# Refining a nanobody against a bacterial dehydratase

The nanobody covered a patch formed by a helix, a loop and a neighbouring stretch of strand on its target, a putative bacterial pterin-4-alpha-carbinolamine dehydratase. All structures and binding effects described here were computed, not measured.

Target sequence: MKRLSERAFEKLNNASKALKNNEVLEYLHQLDNWIIAKEGETSQLHKSYKFKNFIEALEFTNRIGAIAEEYNHHPAILTEWGKVEVRWWTHSVGGLHLNDFIMAEKSDGLLR

Starting nanobody: QVQLVESGGGVVQTGDSLMLSCTVSGHTFSKIGMGWFRQTPRKQREFVAAINWNGDETIYGNSVKGRFTVSRDNAKNMVYLRMNSLKPEDTAVYFCAVIAIFDESRRNEDDYAYWGQGTQVTVSS

Folding the sequences together gives this model.
Amino acid sequence: MKRLSERAFEKLNNASKALKNNEVLEYLHQLDNWIIAKEGETSQLHKSYKFKNFIEALEFTNRIGAIAEEYNHHPAILTEWGKVEVRWWTHSVGGLHLNDFIMAEKSDGLLR
Amino acid sequence: QVQLVESGGGVVQTGDSLMLSCTVSGHTFSKIGMGWFRQTPRKQREFVAAINWNGDETIYGNSVKGRFTVSRDNAKNMVYLRMNSLKPEDTAVYFCAVIAIFDESRRNEDDYAYWGQGTQVTVSS
Repeated sequence: MKRLSERAFEKLNNASKALKNNEVLEYLHQLDNWIIAKEGETSQLHKSYKFKNFIEALEFTNRIGAIAEEYNHHPAILTEWGKVEVRWWTHSVGGLHLNDFIMAEKSDGLLR
Repeated sequence: QVQLVESGGGVVQTGDSLMLSCTVSGHTFSKIGMGWFRQTPRKQREFVAAINWNGDETIYGNSVKGRFTVSRDNAKNMVYLRMNSLKPEDTAVYFCAVIAIFDESRRNEDDYAYWGQGTQVTVSS
């Protein structure tokens, strides 16, 4: 399976489906400290990032927002003093899609 | 690659207890769920038990509920199946496997991946 950094963001259509468990496993293995969390029936990629203070947390939040706008794919973001939680999922499939893993990798890349 | 290795199988008597272990290679297994299945000849794998990534949620097949306990030790990358009050019908090859998206409906073998080679459990009358 190709690395996430080599995969292109995909256009979604009516035939797009949530990833199967084995596909999720392969992509999750490539990510650093992301977990699968549930929001109701919907599975989401989830990671908590720590920062020195609120300013740095807010700056990271805005950088996440910028890539979300660039790819027209939007996460849930919770910003607190010294912490940002990010959740990615694909609404139209009701779960996880390759795009969510690509965005998770890009999110981590903002700190490199 | 991810590899799973079951151990602890053997021949025991009806009423005995046995503990199976599943050793997981790979540094990300503390982030995924694990399941146990069993298989006799000519049958699909039967769901036995499963446990979430942090151990806070478990599910059991109806035929083993109350007798079997699944647990995990993430520091050692291990998952266990404690089998009590064993019966001849528990005789099977036992497999461990992994699952990313875990909930109480995940009892189908198609939800699981990276299957181990299996370990034989034989329960004598």

Residues are numbered sequentially along each chain, without an antibody numbering scheme. Each round edited the reference, meaning the best design so far.

## CDR3 and the target helix

Round 1 changed the binder's isoleucine 99 to leucine and isoleucine 101 to valine. Both isoleucines lay against the target's Asn21, and Ile101 also formed a backbone hydrogen bond to it and touched target Ser43. The variant ranked worse. It could not be placed reliably on the target, leaving no contacts to explain why.

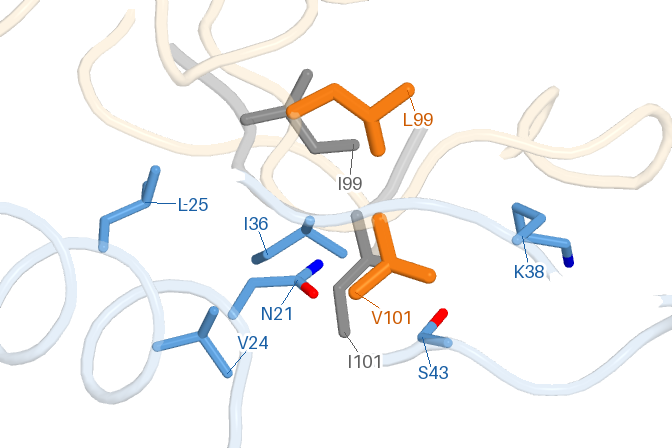
Isoleucine 99 to leucine and isoleucine 101 to valine near target Asn21 and Ser43, with old side chains gray, new ones orange and target residues blue. Throughout, dashed lines are the polar contacts of just the one model drawn; the text goes by what most predictions agree on, which may be fewer bonds.

Round 2 changed alanine 100 to serine. The alanine rested on the target's Val24 and Leu25 while its backbone bonded to Asn21. Predicted affinity fell, and the pose was uncertain. A hydroxyl may have been poorly suited to that hydrophobic surface.

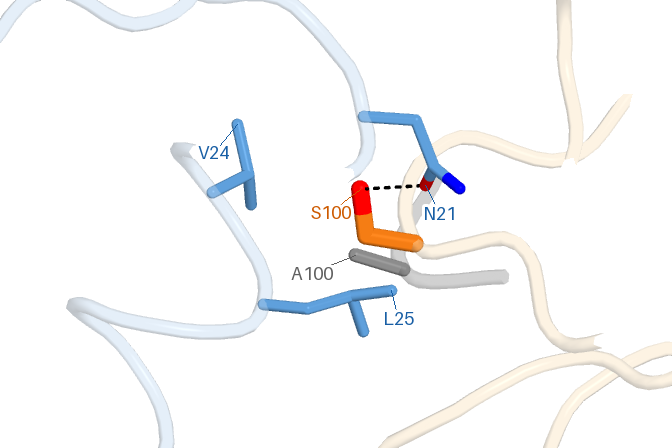
Alanine 100 to serine beside target Asn21, Val24 and Leu25.

## CDR1, CDR3 and the helix-loop junction

Round 3 combined lysine 31 to glutamine in CDR1 with aspartate 111 to glutamine in CDR3. Lys31 had hydrogen-bonded to target Asn33 and touched Ile35, while Asp111 grazed target Asn21. The pair ranked better and became the reference. Gln31 lay against the target's Leu28, Trp34 and Ile35 and bonded to the Trp34 backbone, Gln111 bonded to target Asn21, and binder His27 met target His29. Amides both donate and accept hydrogen bonds, and these gains perhaps outweighed two losses: Asp103's salt bridge to target Lys38 and Tyr114's bond to target Glu26.

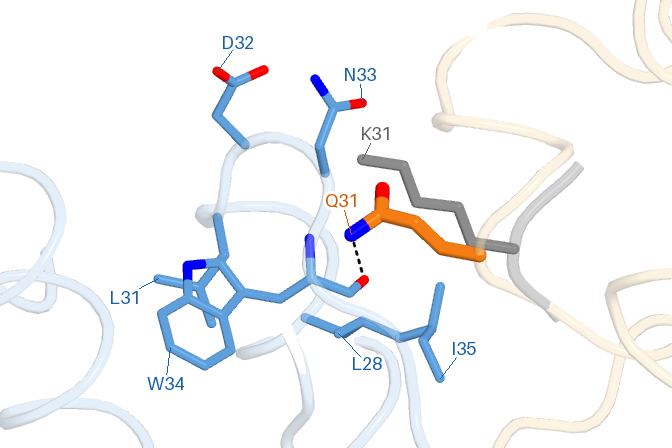
Lysine 31 to glutamine among target Leu28, Asn33, Trp34 and Ile35.

Round 4 changed threonine 28 to valine and isoleucine 99 to threonine. Thr28 had no stable partner, and Ile99 now only brushed the target's Asn21 and Leu25. The variant ranked far worse and gave no dependable pose. Ile99 may have helped shape CDR3, though either edit could have been responsible.

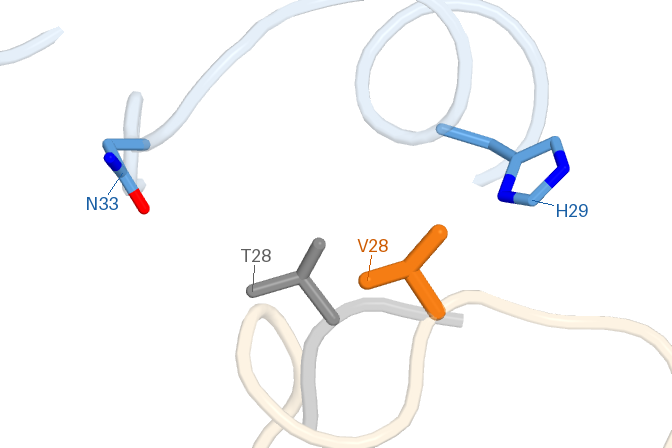
Threonine 28 to valine near target His29 and Asn33.

Round 5 paired histidine 27 to asparagine with isoleucine 99 to glutamate, replacing the ring against target His29 and the same light helix contact. A much weaker binder was expected. No trustworthy pose emerged, but a charge beside the target's hydrophobic Leu25 was one plausible cost.

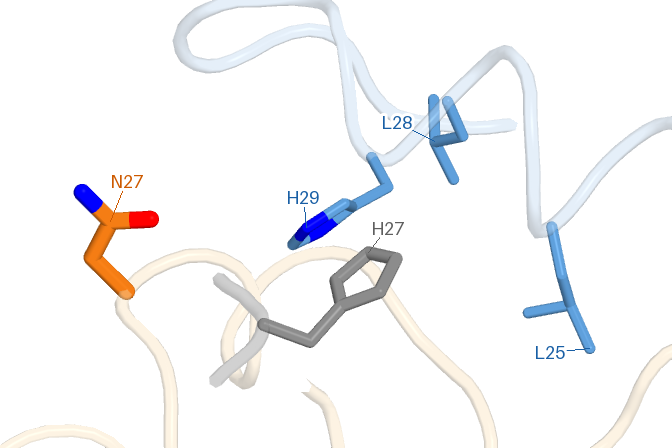
Histidine 27 to asparagine near target Leu25, Leu28 and His29, with the variant laid onto the earlier design's pose.

Round 6 changed histidine 27 to lysine and alanine 113 to serine. His27 leaned on target His29, and Ala113 skimmed target Leu25. Predicted affinity rose, and both edits were kept. Lys27 formed a salt bridge with target Asp32, while Ser113 stayed at the edge of the helix. Binder Thr28 now met target His29, and Gln31 traded target Leu28 for Asn33. The charge pairing may have helped, but the edits were not tested separately.

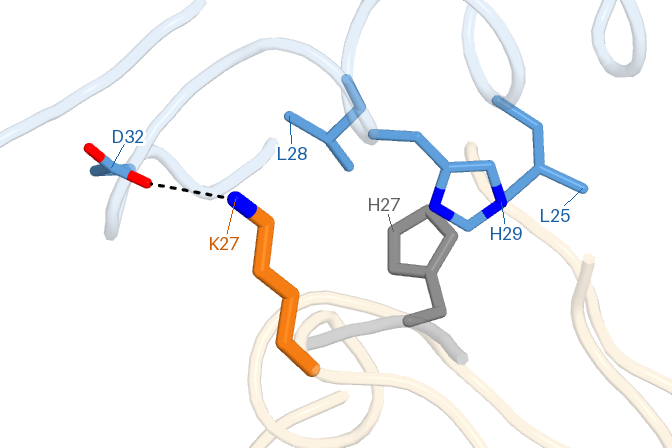
Histidine 27 to lysine near target His29 and Asp32.

Round 7 changed isoleucine 99 to threonine and alanine 100 to valine. Ile99 grazed target Asn21, and Ala100 retained its backbone bond and hydrophobic seat on the helix. The combination was predicted to be very harmful. Thr99 lost steady contact, and although Val100 reached target Ile36, the backbone bonds from binder positions 100 and 101 to Asn21 disappeared, as did Lys27's salt bridge. The branched valine may have displaced CDR3, a cost that new contacts elsewhere did not offset.

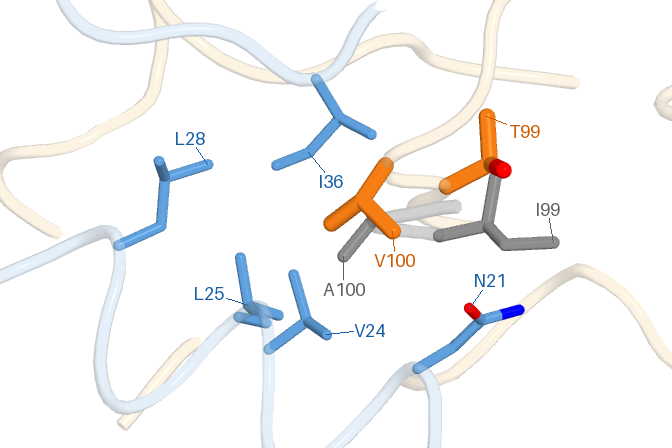
Alanine 100 to valine and isoleucine 99 to threonine near target Asn21, Val24, Leu25 and Ile36.

## The strand and the interface rim

Round 8 changed glycine 33 to alanine in CDR1 and tryptophan 53 to histidine in CDR2. Gly33 had no lasting contact, and Trp53 lay against target Ile35. This design ranked better and replaced the reference. His53 kept the Ile35 contact, Ala33 stayed off the target, and Ile99 settled against target Asn21, while Lys27's salt bridge was lost. Alanine might have stiffened the loop, or the smaller ring might have fitted more easily.

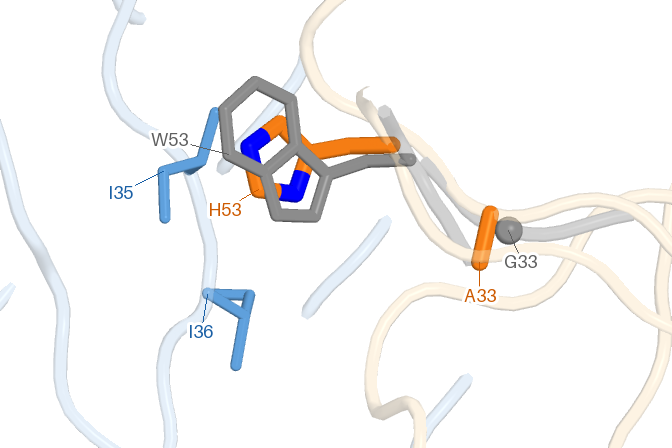
Tryptophan 53 to histidine and glycine 33 to alanine, with target Ile35 and Ile36.

Round 9 changed arginine 106 to alanine, at a CDR3 position with no stable target contact. The edit was predicted to be helpful and was carried forward. Ala106 made no contact either, but binder Asp103 regained its salt bridge with target Lys38. Removing a nearby positive charge may have freed the aspartate to pair across the interface.

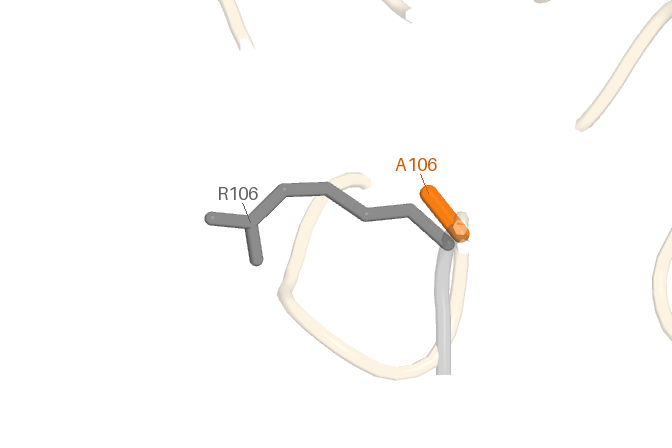
Arginine 106 to alanine, with no target residue close enough to draw.

## The target loop and the flanks of CDR3

Round 10 changed glutamine 31 to serine and tyrosine 114 to valine. Gln31 by then bonded to the backbones of target Leu31 and Trp34, and Tyr114 covered target Leu25. Predicted affinity fell sharply. Ser31 kept the Trp34 bond and touched target Leu28 but lost the Leu31 bond, and Val114 scarcely reached Leu25. Shorter side chains probably left gaps at one or both sites.

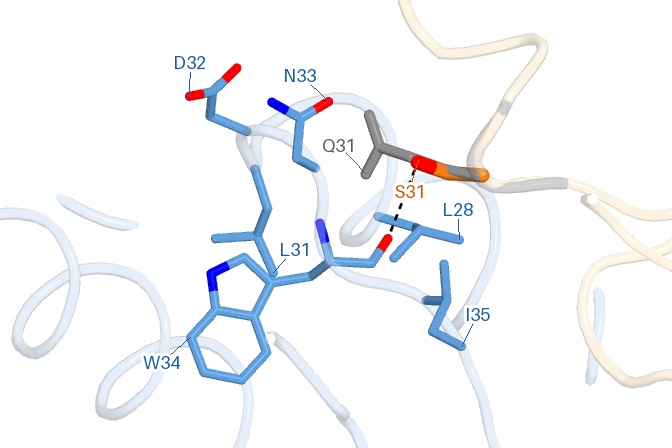
Glutamine 31 to serine near target Leu28, Leu31 and Trp34.

Round 11 changed lysine 27 to histidine and isoleucine 99 to leucine. Lys27 no longer had a steady partner, while Ile99 rested on target Asn21. The design ranked far worse. His27 took over target His29 from Thr28, and Leu99 only grazed Asn21. These modest shifts did not clearly explain so large a drop.

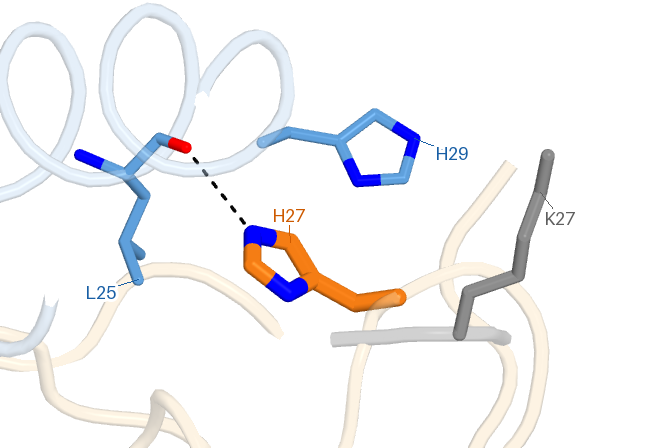
Lysine 27 to histidine near target Leu25 and His29, with the old binder laid onto the new pose.

Round 12 changed asparagine 108 to tyrosine, at a CDR3 site without persistent target contact. The edit was predicted to be harmless, ranking about the same, and was not adopted. Tyr108 also found no partner, which probably explained the indifference.

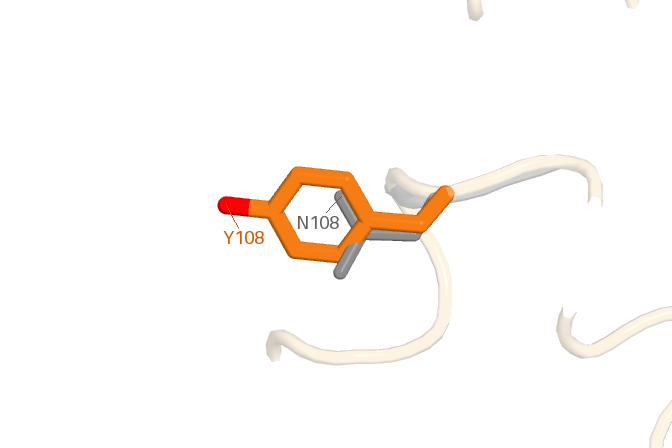
Asparagine 108 to tyrosine, with no target residue near enough to show.

Round 13 changed glutamine 31 to leucine, replacing the amide bonded to the target loop's backbone. The result was expected to be a far weaker binder. The leucine still touched target Asn33 and Ile35 but made neither hydrogen bond. Elsewhere, binder Phe29 met target Leu25, and Asp103 lost its packing against target Lys38. This single edit suggested that hydrophobic contact could not replace the amide's bonds.

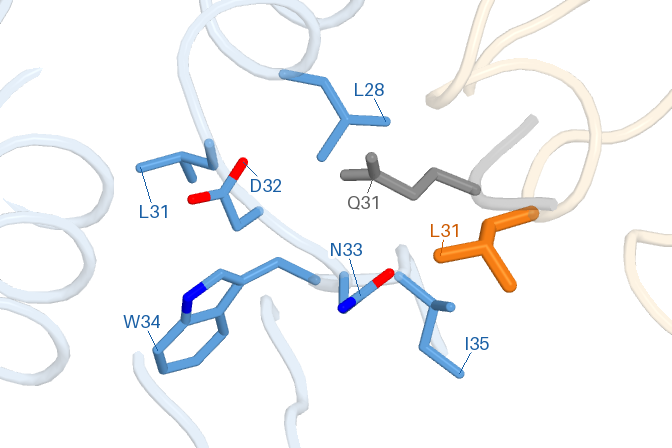
Glutamine 31 to leucine near target Leu31, Asn33, Trp34 and Ile35.

## Around the target's Asn21

Round 14 changed isoleucine 99 to leucine and glutamine 111 to aspartate. Ile99 pressed against target Asn21, and Gln111 hydrogen-bonded to it. The pair ranked worse. Asp111 touched Asn21 without the bond and Leu99 barely reached it, so a looser hold on that residue was the likely cause.

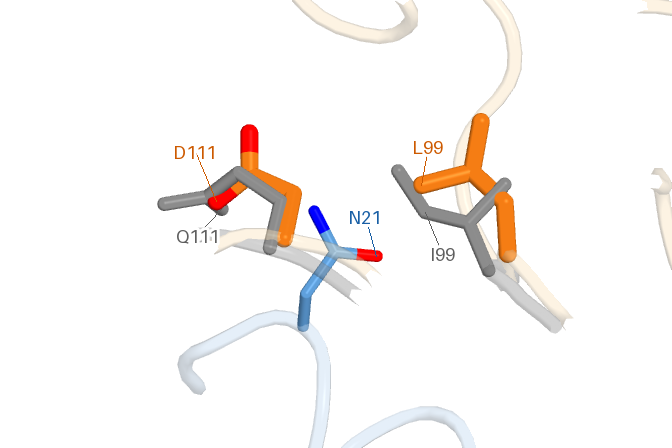
Glutamine 111 to aspartate and isoleucine 99 to leucine around target Asn21.

Round 15 changed glutamine 31 to arginine and isoleucine 99 to phenylalanine, at the contacts with the target's loop backbone and Asn21 respectively. Predicted affinity fell steeply. Arg31 nevertheless kept both backbone bonds, and Phe99 still met Asn21. Binder Ile32 gained contact with target Leu25 as Val98 lost it, and Asp103 stopped packing against target Lys38. Extra bulk may have shifted the fit.

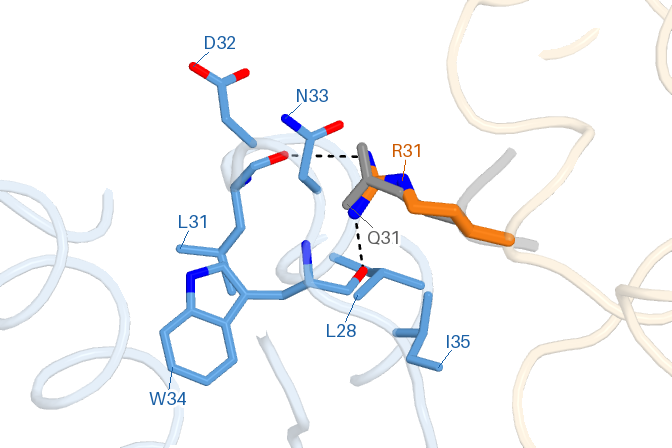
Glutamine 31 to arginine near target Leu28, Leu31, Trp34 and Ile35.

Round 16 changed isoleucine 99 to leucine and phenylalanine 102 to tyrosine. Ile99 sat against target Asn21, and Phe102 brushed target Lys38. Together the edits were predicted to be harmful. Tyr102 gained no contact, and Leu99 again drew back from Asn21, perhaps because its different branching suited the site less well.

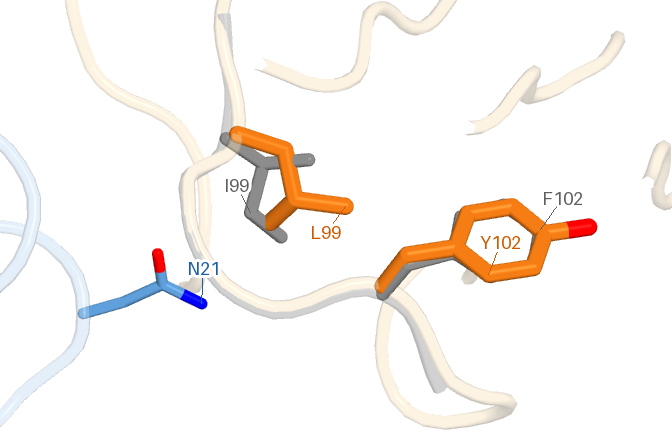
Isoleucine 99 to leucine and phenylalanine 102 to tyrosine, with target Asn21.

## The whole interface

The best design was the reference from round 9, which ranked far better than the start and had a confidently predicted interface. It carried Lys27, Gln31, Ala33, His53, Ala106, Gln111 and Ser113.

Final nanobody: QVQLVESGGGVVQTGDSLMLSCTVSGKTFSQIAMGWFRQTPRKQREFVAAINHNGDETIYGNSVKGRFTVSRDNAKNMVYLRMNSLKPEDTAVYFCAVIAIFDESARNEDQYSYWGQGTQVTVSS

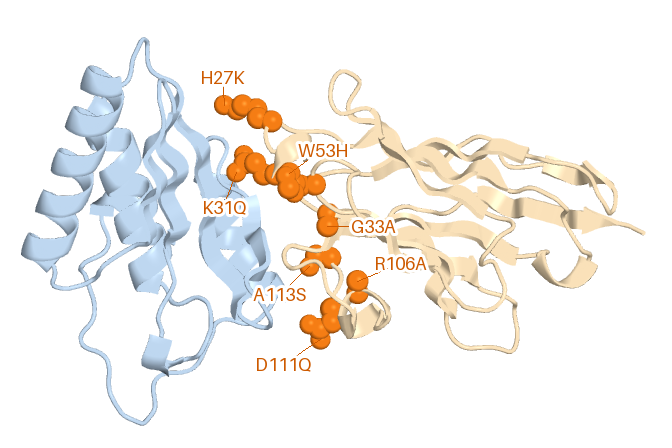
The final complex, with the target pale blue, the binder pale orange and side chains that differ from the start as orange spheres.

Along the helix, the predictions favored surrounding target Asn21 with backbone bonds from binder Ala100 and Ile101, an amide at 111 and isoleucine at 99. They also favored hydrophobic cover for target Leu25 from Val98, Tyr114 and a small, nonpolar residue at 100. At the target loop, they preferred glutamine at binder position 31, neutral and long enough to bond to the backbone. On the strand, a ring at 53 met target Ile35, and Asp103 paired with target Lys38, apparently aided by removing the binder's charge at 106.

The predictions disfavored serine at 100 and leucine at 31, as well as combinations that enlarged position 100 or shortened 114. Every variant that replaced Ile99 ranked lower, although each also carried another edit, so keeping it was a consistent preference that was never tested alone.